Sequence edits in a nanobody designed against a bacterial DUF960 protein

The target was a bacterial DUF960 domain-containing protein.

Target sequence: MAFSNTRRRYASFDTVASIPGEVIDAFWFIIDHHLKGVFPLETIINFDLVNSGNLLSIRFSQDNSPTTILVDFGYPFNPEWPLHYRAVDNMGRETIMTAREM

Starting nanobody, numbered sequentially along the chain: EVQLVESGGGLVQPGGSLTLSCAASGFTVSEYNMAWYRQAPGKKRELVAGVDVNGRQKYMDSVKGRFTISRDNAKNSVYLQMNSLRAEDTAVYYCAAISLAGVSNRLDYWGQGTLVTVSS

This is the structural model for those sequences.
Amino acid sequence: MAFSNTRRRYASFDTVASIPGEVIDAFWFIIDHHLKGVFPLETIINFDLVNSGNLLSIRFSQDNSPTTILVDFGYPFNPEWPLHYRAVDNMGRETIMTAREM
Amino acid sequence: EVQLVESGGGLVQPGGSLTLSCAASGFTVSEYNMAWYRQAPGKKRELVAGVDVNGRQKYMDSVKGRFTISRDNAKNSVYLQMNSLRAEDTAVYYCAAISLAGVSNRLDYWGQGTLVTVSS
Repeated sequence: MAFSNTRRRYASFDTVASIPGEVIDAFWFIIDHHLKGVFPLETIINFDLVNSGNLLSIRFSQDNSPTTILVDFGYPFNPEWPLHYRAVDNMGRETIMTAREM
Repeated sequence: EVQLVESGGGLVQPGGSLTLSCAASGFTVSEYNMAWYRQAPGKKRELVAGVDVNGRQKYMDSVKGRFTISRDNAKNSVYLQMNSLRAEDTAVYYCAAISLAGVSNRLDYWGQGTLVTVSS
């Protein structure tokens, strides 16, 4: 099962340049508290930033499943942020990347 | 104890070349995203080049085609080959390692920097 045996976590240089560390932490929070142990996760999963009344929400999805989860955060939304990200598990090395750099 | 030690900086004429080296101790460079940053007087520190744990490379636009980052895991070292140097490349160059993503992505380890001066 992907994301089950975390060795180390990373963000791509484009991701670090694009969004605050708090938003990156939100992706990991969703994986750890909402996803693993609940769904069969693929090695590549999708995250989308959503503007919910000027606050950040994050949508999880996978290409091979209709399941989607939206998680609300009390963090201000910035419309300048790229919206689409992926989390990739490579043998326990887990990386957040922008969707366009994949 | 973790250390990053840069070397190879100096004075060079425009059009010249330099190789910067970064020797790491206390951690394994292959387990971190490794990068070179630079800071010129009165300017913000900026990413010059990086290589992630998967070997993907990133360059700022103004150095693409002129600079090359490389990682030598056997020597636990990272290099920056700088060719076709220009006056605007004058800066202190820093080697950095990112140990964690998220709040801790403020780059955990930094070298002390090496000065590159490009002067006609």

Every structure and every effect on binding described here was predicted by computation, and none was measured.

The first variant carried G102Y in CDR3 and was less likely to bind, by the model, than the starting design. The glycine had lain lightly against target G21, I24 and D25. Tyrosine found a hydrogen bond to target R9, but binder K58 lost its packing against target F13, suggesting that making room for the ring shifted the binder. The starting design remained the running best.

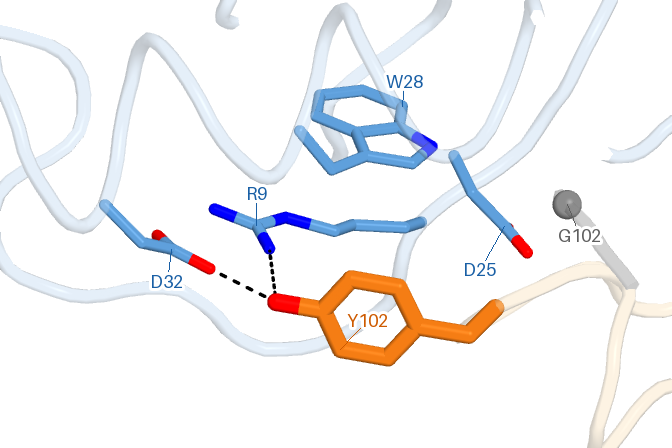
G102Y near target R9, D25, W28 and D32, with the old binder laid onto the new pose, the old side chain in gray, the new one in orange and target residues in blue. Each close-up shows one of several predicted models, with close polar atoms joined by dashes; a bond that most other predictions lack is treated as absent in the text.

With D52S in CDR2, the modelled interface deteriorated sharply. The aspartate had only grazed target F13, yet with serine the binder could not be placed reliably. So faint a contact does not explain so large a loss.

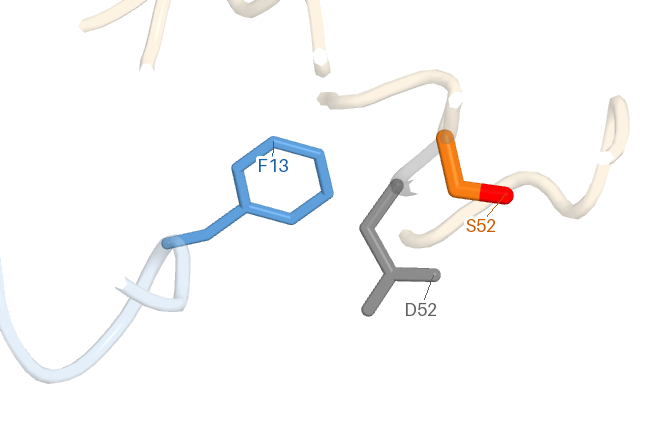
D52S beside target F13.

R56A, also in CDR2, made binding less likely in the model. The arginine had hydrogen-bonded to the backbone of target E101, whereas alanine kept no consistent contact, presumably because it has neither the reach nor a side-chain donor.

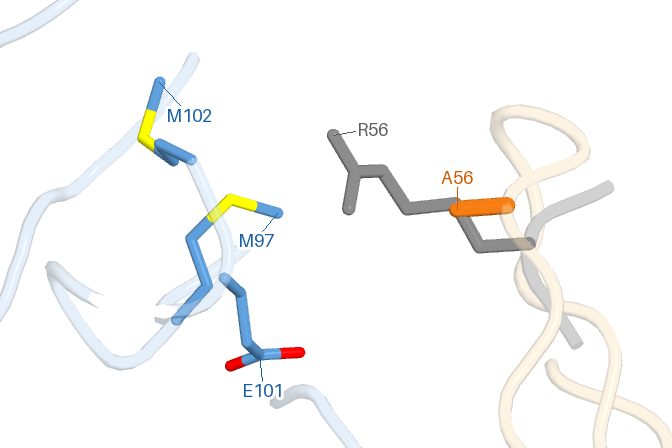
R56A with target M97, E101 and M102.

Pairing S99Q with V103L in CDR3 left the predicted likelihood of binding about the same. Where serine had brushed target R8 and R9, glutamine hydrogen-bonded to R8 and lay against R8 and Y10. Leucine kept the valine's backbone hydrogen bond to target D25 and added packing against G21 and E22, while the backbone of binder A101 gained a bond to target W28. The added contacts brought no net benefit, and neither edit was kept.

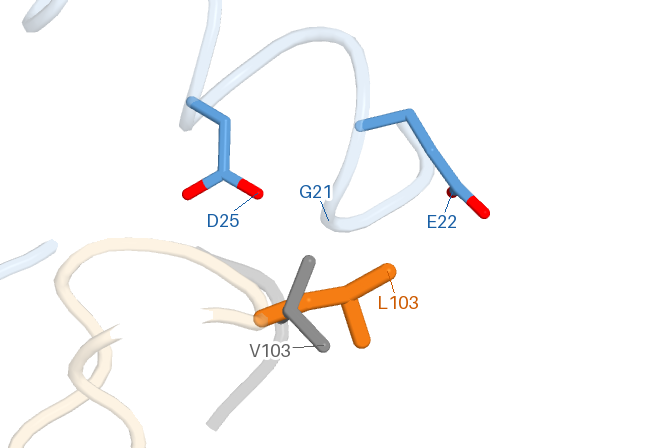
V103L with target G21, E22 and D25.

The modelled interface deteriorated when R56N was combined with S99A. Asparagine lost the arginine's bond to target E101 and only skimmed M97, and alanine gave up the serine's light contact with target R8 and R9. The result fits a need for reach at binder position 56, although the two effects cannot be separated.

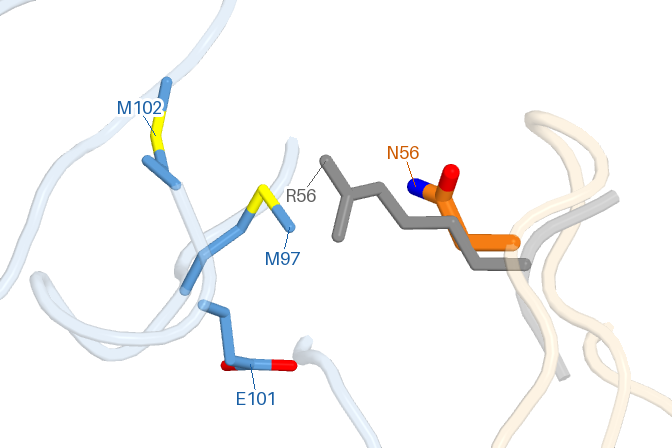
R56N with target M97, E101 and M102.

A variant with E31Y in CDR1 and A101F in CDR3 was far less likely to bind, by the model. The glutamate's backbone had hydrogen-bonded to target Y10, and the alanine had nestled against target Y10 and A11. With both rings present, no dependable binding arrangement emerged. Crowding is plausible, but cannot be pinned on either edit.

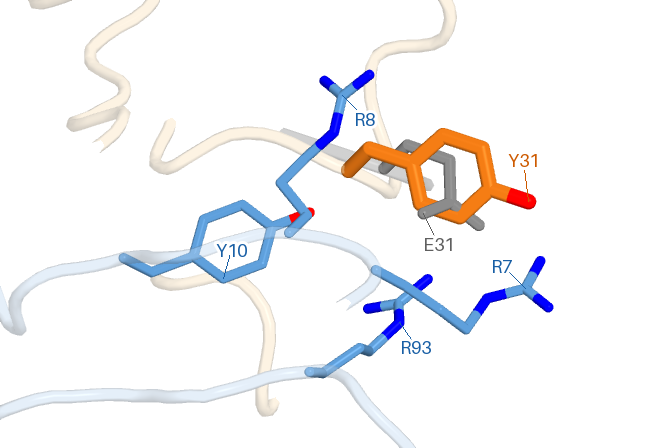
E31Y with target R7, R8, Y10 and R93.

When E31Y came with G50M in CDR2, the modelled interface deteriorated severely, and the binder's placement was again uncertain. The glycine had been just within reach of target F13, a ring already surrounded by binder N33, A35, L47 and K58. Methionine may have overfilled that space, though the tyrosine could also have contributed.

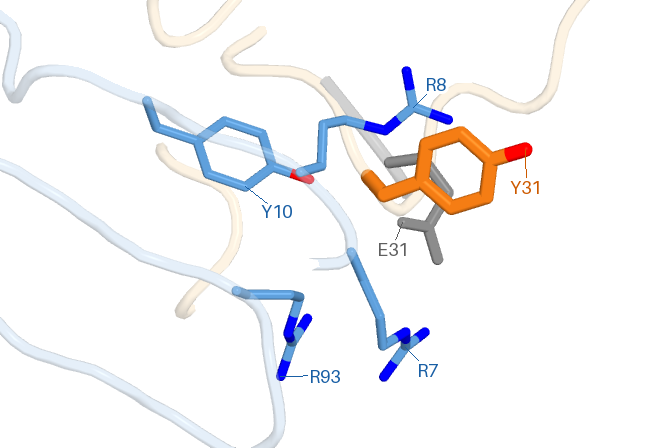
E31Y with target R7, R8, Y10 and R93, the variant laid onto the earlier design's pose.

S99T improved the modelled interface and became the running best. In place of the serine's glancing contacts, threonine rested against target R8 and Y10 and formed a main-chain hydrogen bond with the backbone of A11. Binder L100 gained packing against target F13 and binder A101 a backbone bond to target W28, while binder N54 lost its bond to target N90. Beta-branched residues favor an extended backbone, so threonine may have aligned CDR3 with the target's strand. The earlier glutamine had reached the same side chains without that backbone pairing.

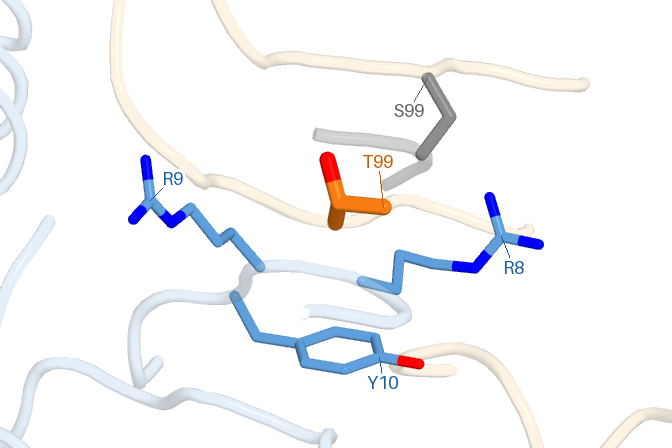
S99T with target R8, R9 and Y10.

Adding L100Y and S104K to this design lowered the predicted likelihood of binding. Leucine had fitted against target A11, F13 and V16. Tyrosine stayed against V16 and hydrogen-bonded to the backbones of A11 and G21, but no longer covered F13. Serine had held target D25 through both backbone and side chain, whereas lysine hardly reached it despite the complementary charge. New hydrogen bonds from binder V53 and N54 to target R93 and N90, respectively, did not compensate.

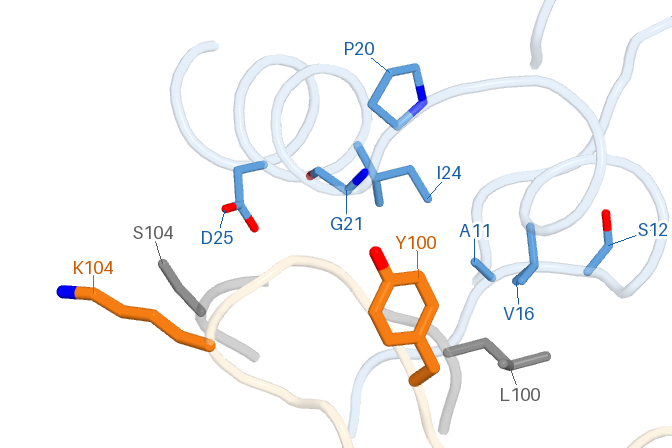
L100Y and S104K among target A11, V16, G21, I24 and D25.

T99F made the nanobody much less likely to bind, by the model. Phenylalanine still lay against target Y10 but lost the threonine's packing with R8 and backbone pairing with A11. Binder L100 also came away from target A11 and F13, and binder A101 from target Y10, although the bonds to target R93 and N90 appeared again. The bulky ring probably pushed this stretch of CDR3 off the strand.

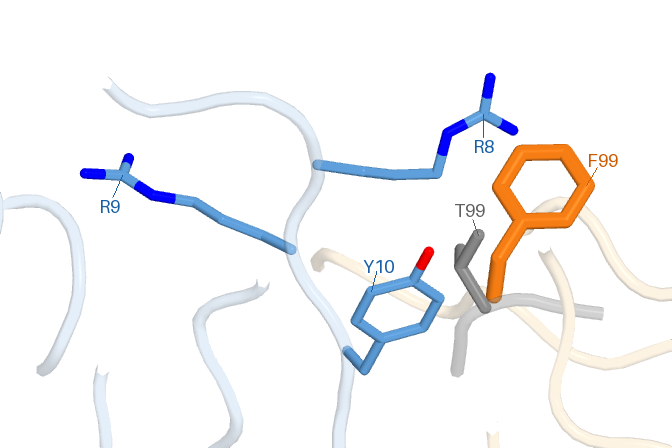
T99F with target R8, R9 and Y10.

After L107T in CDR3, the modelled interface was essentially unchanged. Leucine had made only marginal contact with target R8 and threonine made none that persisted, as expected of a peripheral position. The running best still carried S99T alone.

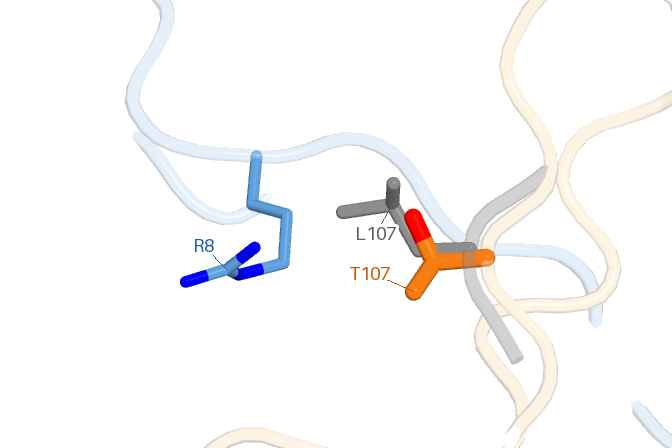
L107T near target R8.

D52E made binding more likely, by the model, and was carried forward. In the running best, aspartate sat against target F13. Glutamate, longer by a methylene, lay against both S12 and F13 and hydrogen-bonded to the F13 backbone. The extra reach apparently outweighed bringing a negative charge close to target E101.

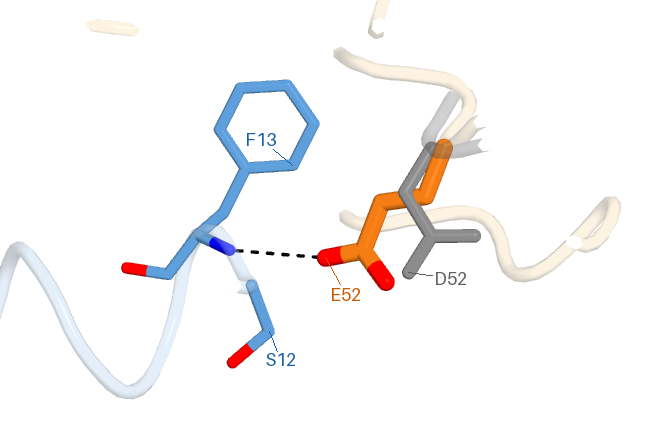
D52E with target S12 and F13.

With Y32F in CDR1 and V103P in CDR3, the modelled interface improved, and both edits joined the running best. Tyrosine had leaned on target R8, while phenylalanine only brushed R8 and Y10. Proline kept the valine's contact with target G21 but lost the packing against E22 and the backbone bond to D25. Binder N105, meanwhile, settled against target R9. The thinner contacts at the edited positions do not explain the gain. Proline may have stiffened the loop in a useful shape, but neither edit was tested alone.

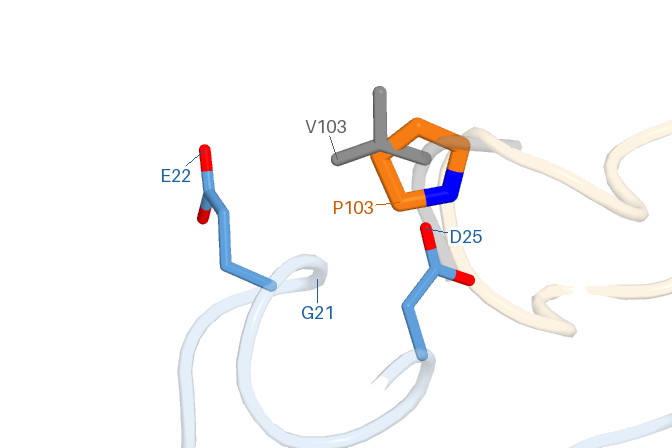
V103P with target G21, E22 and D25.

The variant combining V53M and A101M was far less likely to bind in the model. Methionine at 53 kept the valine's contact with target Y10 and added R93. Alanine at 101 had been tucked against target R9 and Y10 with its backbone bonded to W28, and methionine retained only Y10. Binder N105 also lost its hold on target R9. The losses clustered in CDR3, hinting at limited room around binder position 101, as the variant containing A101F had, though both carried another edit.

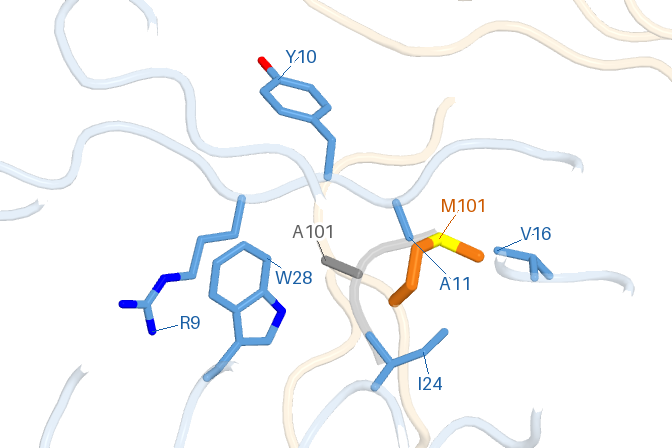
A101M among target R9, Y10, A11, V16, I24 and W28.

E31Y on its own caused the modelled interface to deteriorate. Tyrosine preserved the backbone hydrogen bond to target Y10 and added one to R8, but gave up the salt bridge that glutamate made with target R93 in the running best. The negative charge therefore seemed more useful than a ring beside this basic patch.

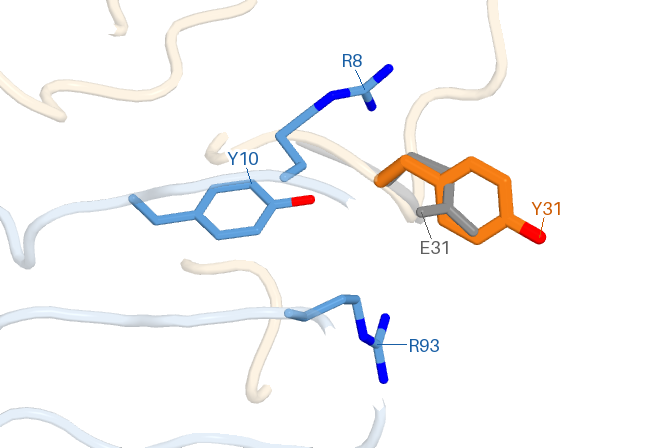
E31Y with target R8, Y10 and R93.

E52G left the nanobody much less likely to bind, by the model. Glycine removed the side chain that had lain against target S12 and F13 and bonded to the F13 backbone, and the binder had no trustworthy placement. Together with the serine and aspartate results, this suggested that the site rewards a carboxylate with enough reach to meet the backbone.

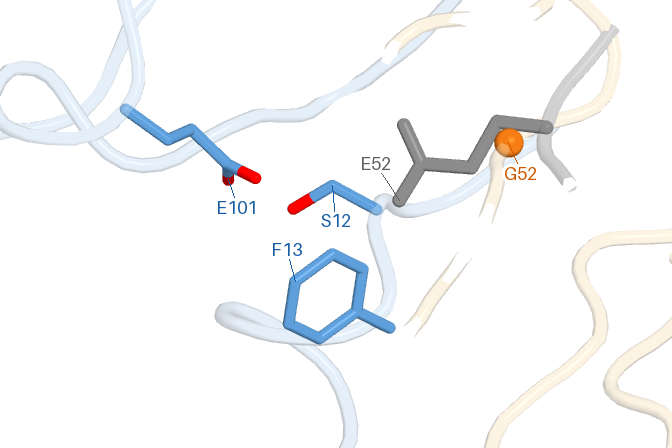
E52G with target S12, F13 and E101.

The best design overall carried Y32F, D52E, S99T and V103P. By the model, it was far more likely to bind than the starting nanobody, and its interface was predicted with confidence.

Final sequence: EVQLVESGGGLVQPGGSLTLSCAASGFTVSEFNMAWYRQAPGKKRELVAGVEVNGRQKYMDSVKGRFTISRDNAKNSVYLQMNSLRAEDTAVYYCAAITLAGPSNRLDYWGQGTLVTVSS

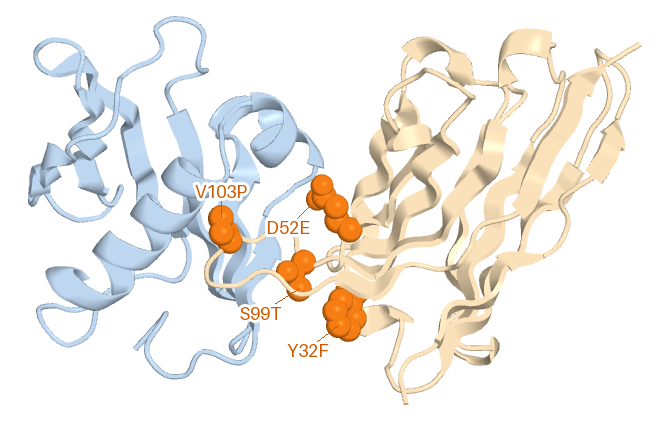
The final complex, with the target in pale blue, the binder in pale orange and the side chains changed by Y32F, D52E, S99T and V103P as orange spheres.

The predictions favored a binder that lay closely along the target's R8 to A11 strand and enclosed the neighbouring F13. Along the strand, that meant a compact, beta-branched threonine at binder position 99 to pair with the backbone, a hydrophobic leucine at 100 and a small alanine at 101. Around target F13, it meant binder N33, A35, L47 and K58, with a glutamate at 52 long enough to reach the backbone. Further out, the favored design had salt bridges from binder E31, R56 and K58 to target R93, E101 and D14, respectively, and hydrogen bonding from binder S104 to target D25. Binder F32 and P103 were favored as a pair.

The predictions disfavored shortening binder positions 52 or 56 and placing an aromatic ring at 31, 99 or 102. Larger residues at 50, 100, 101 and 104 also looked unpromising, though only from combined edits. Added contacts alone were a poor guide, since several variants gained them without becoming more likely to bind in the model.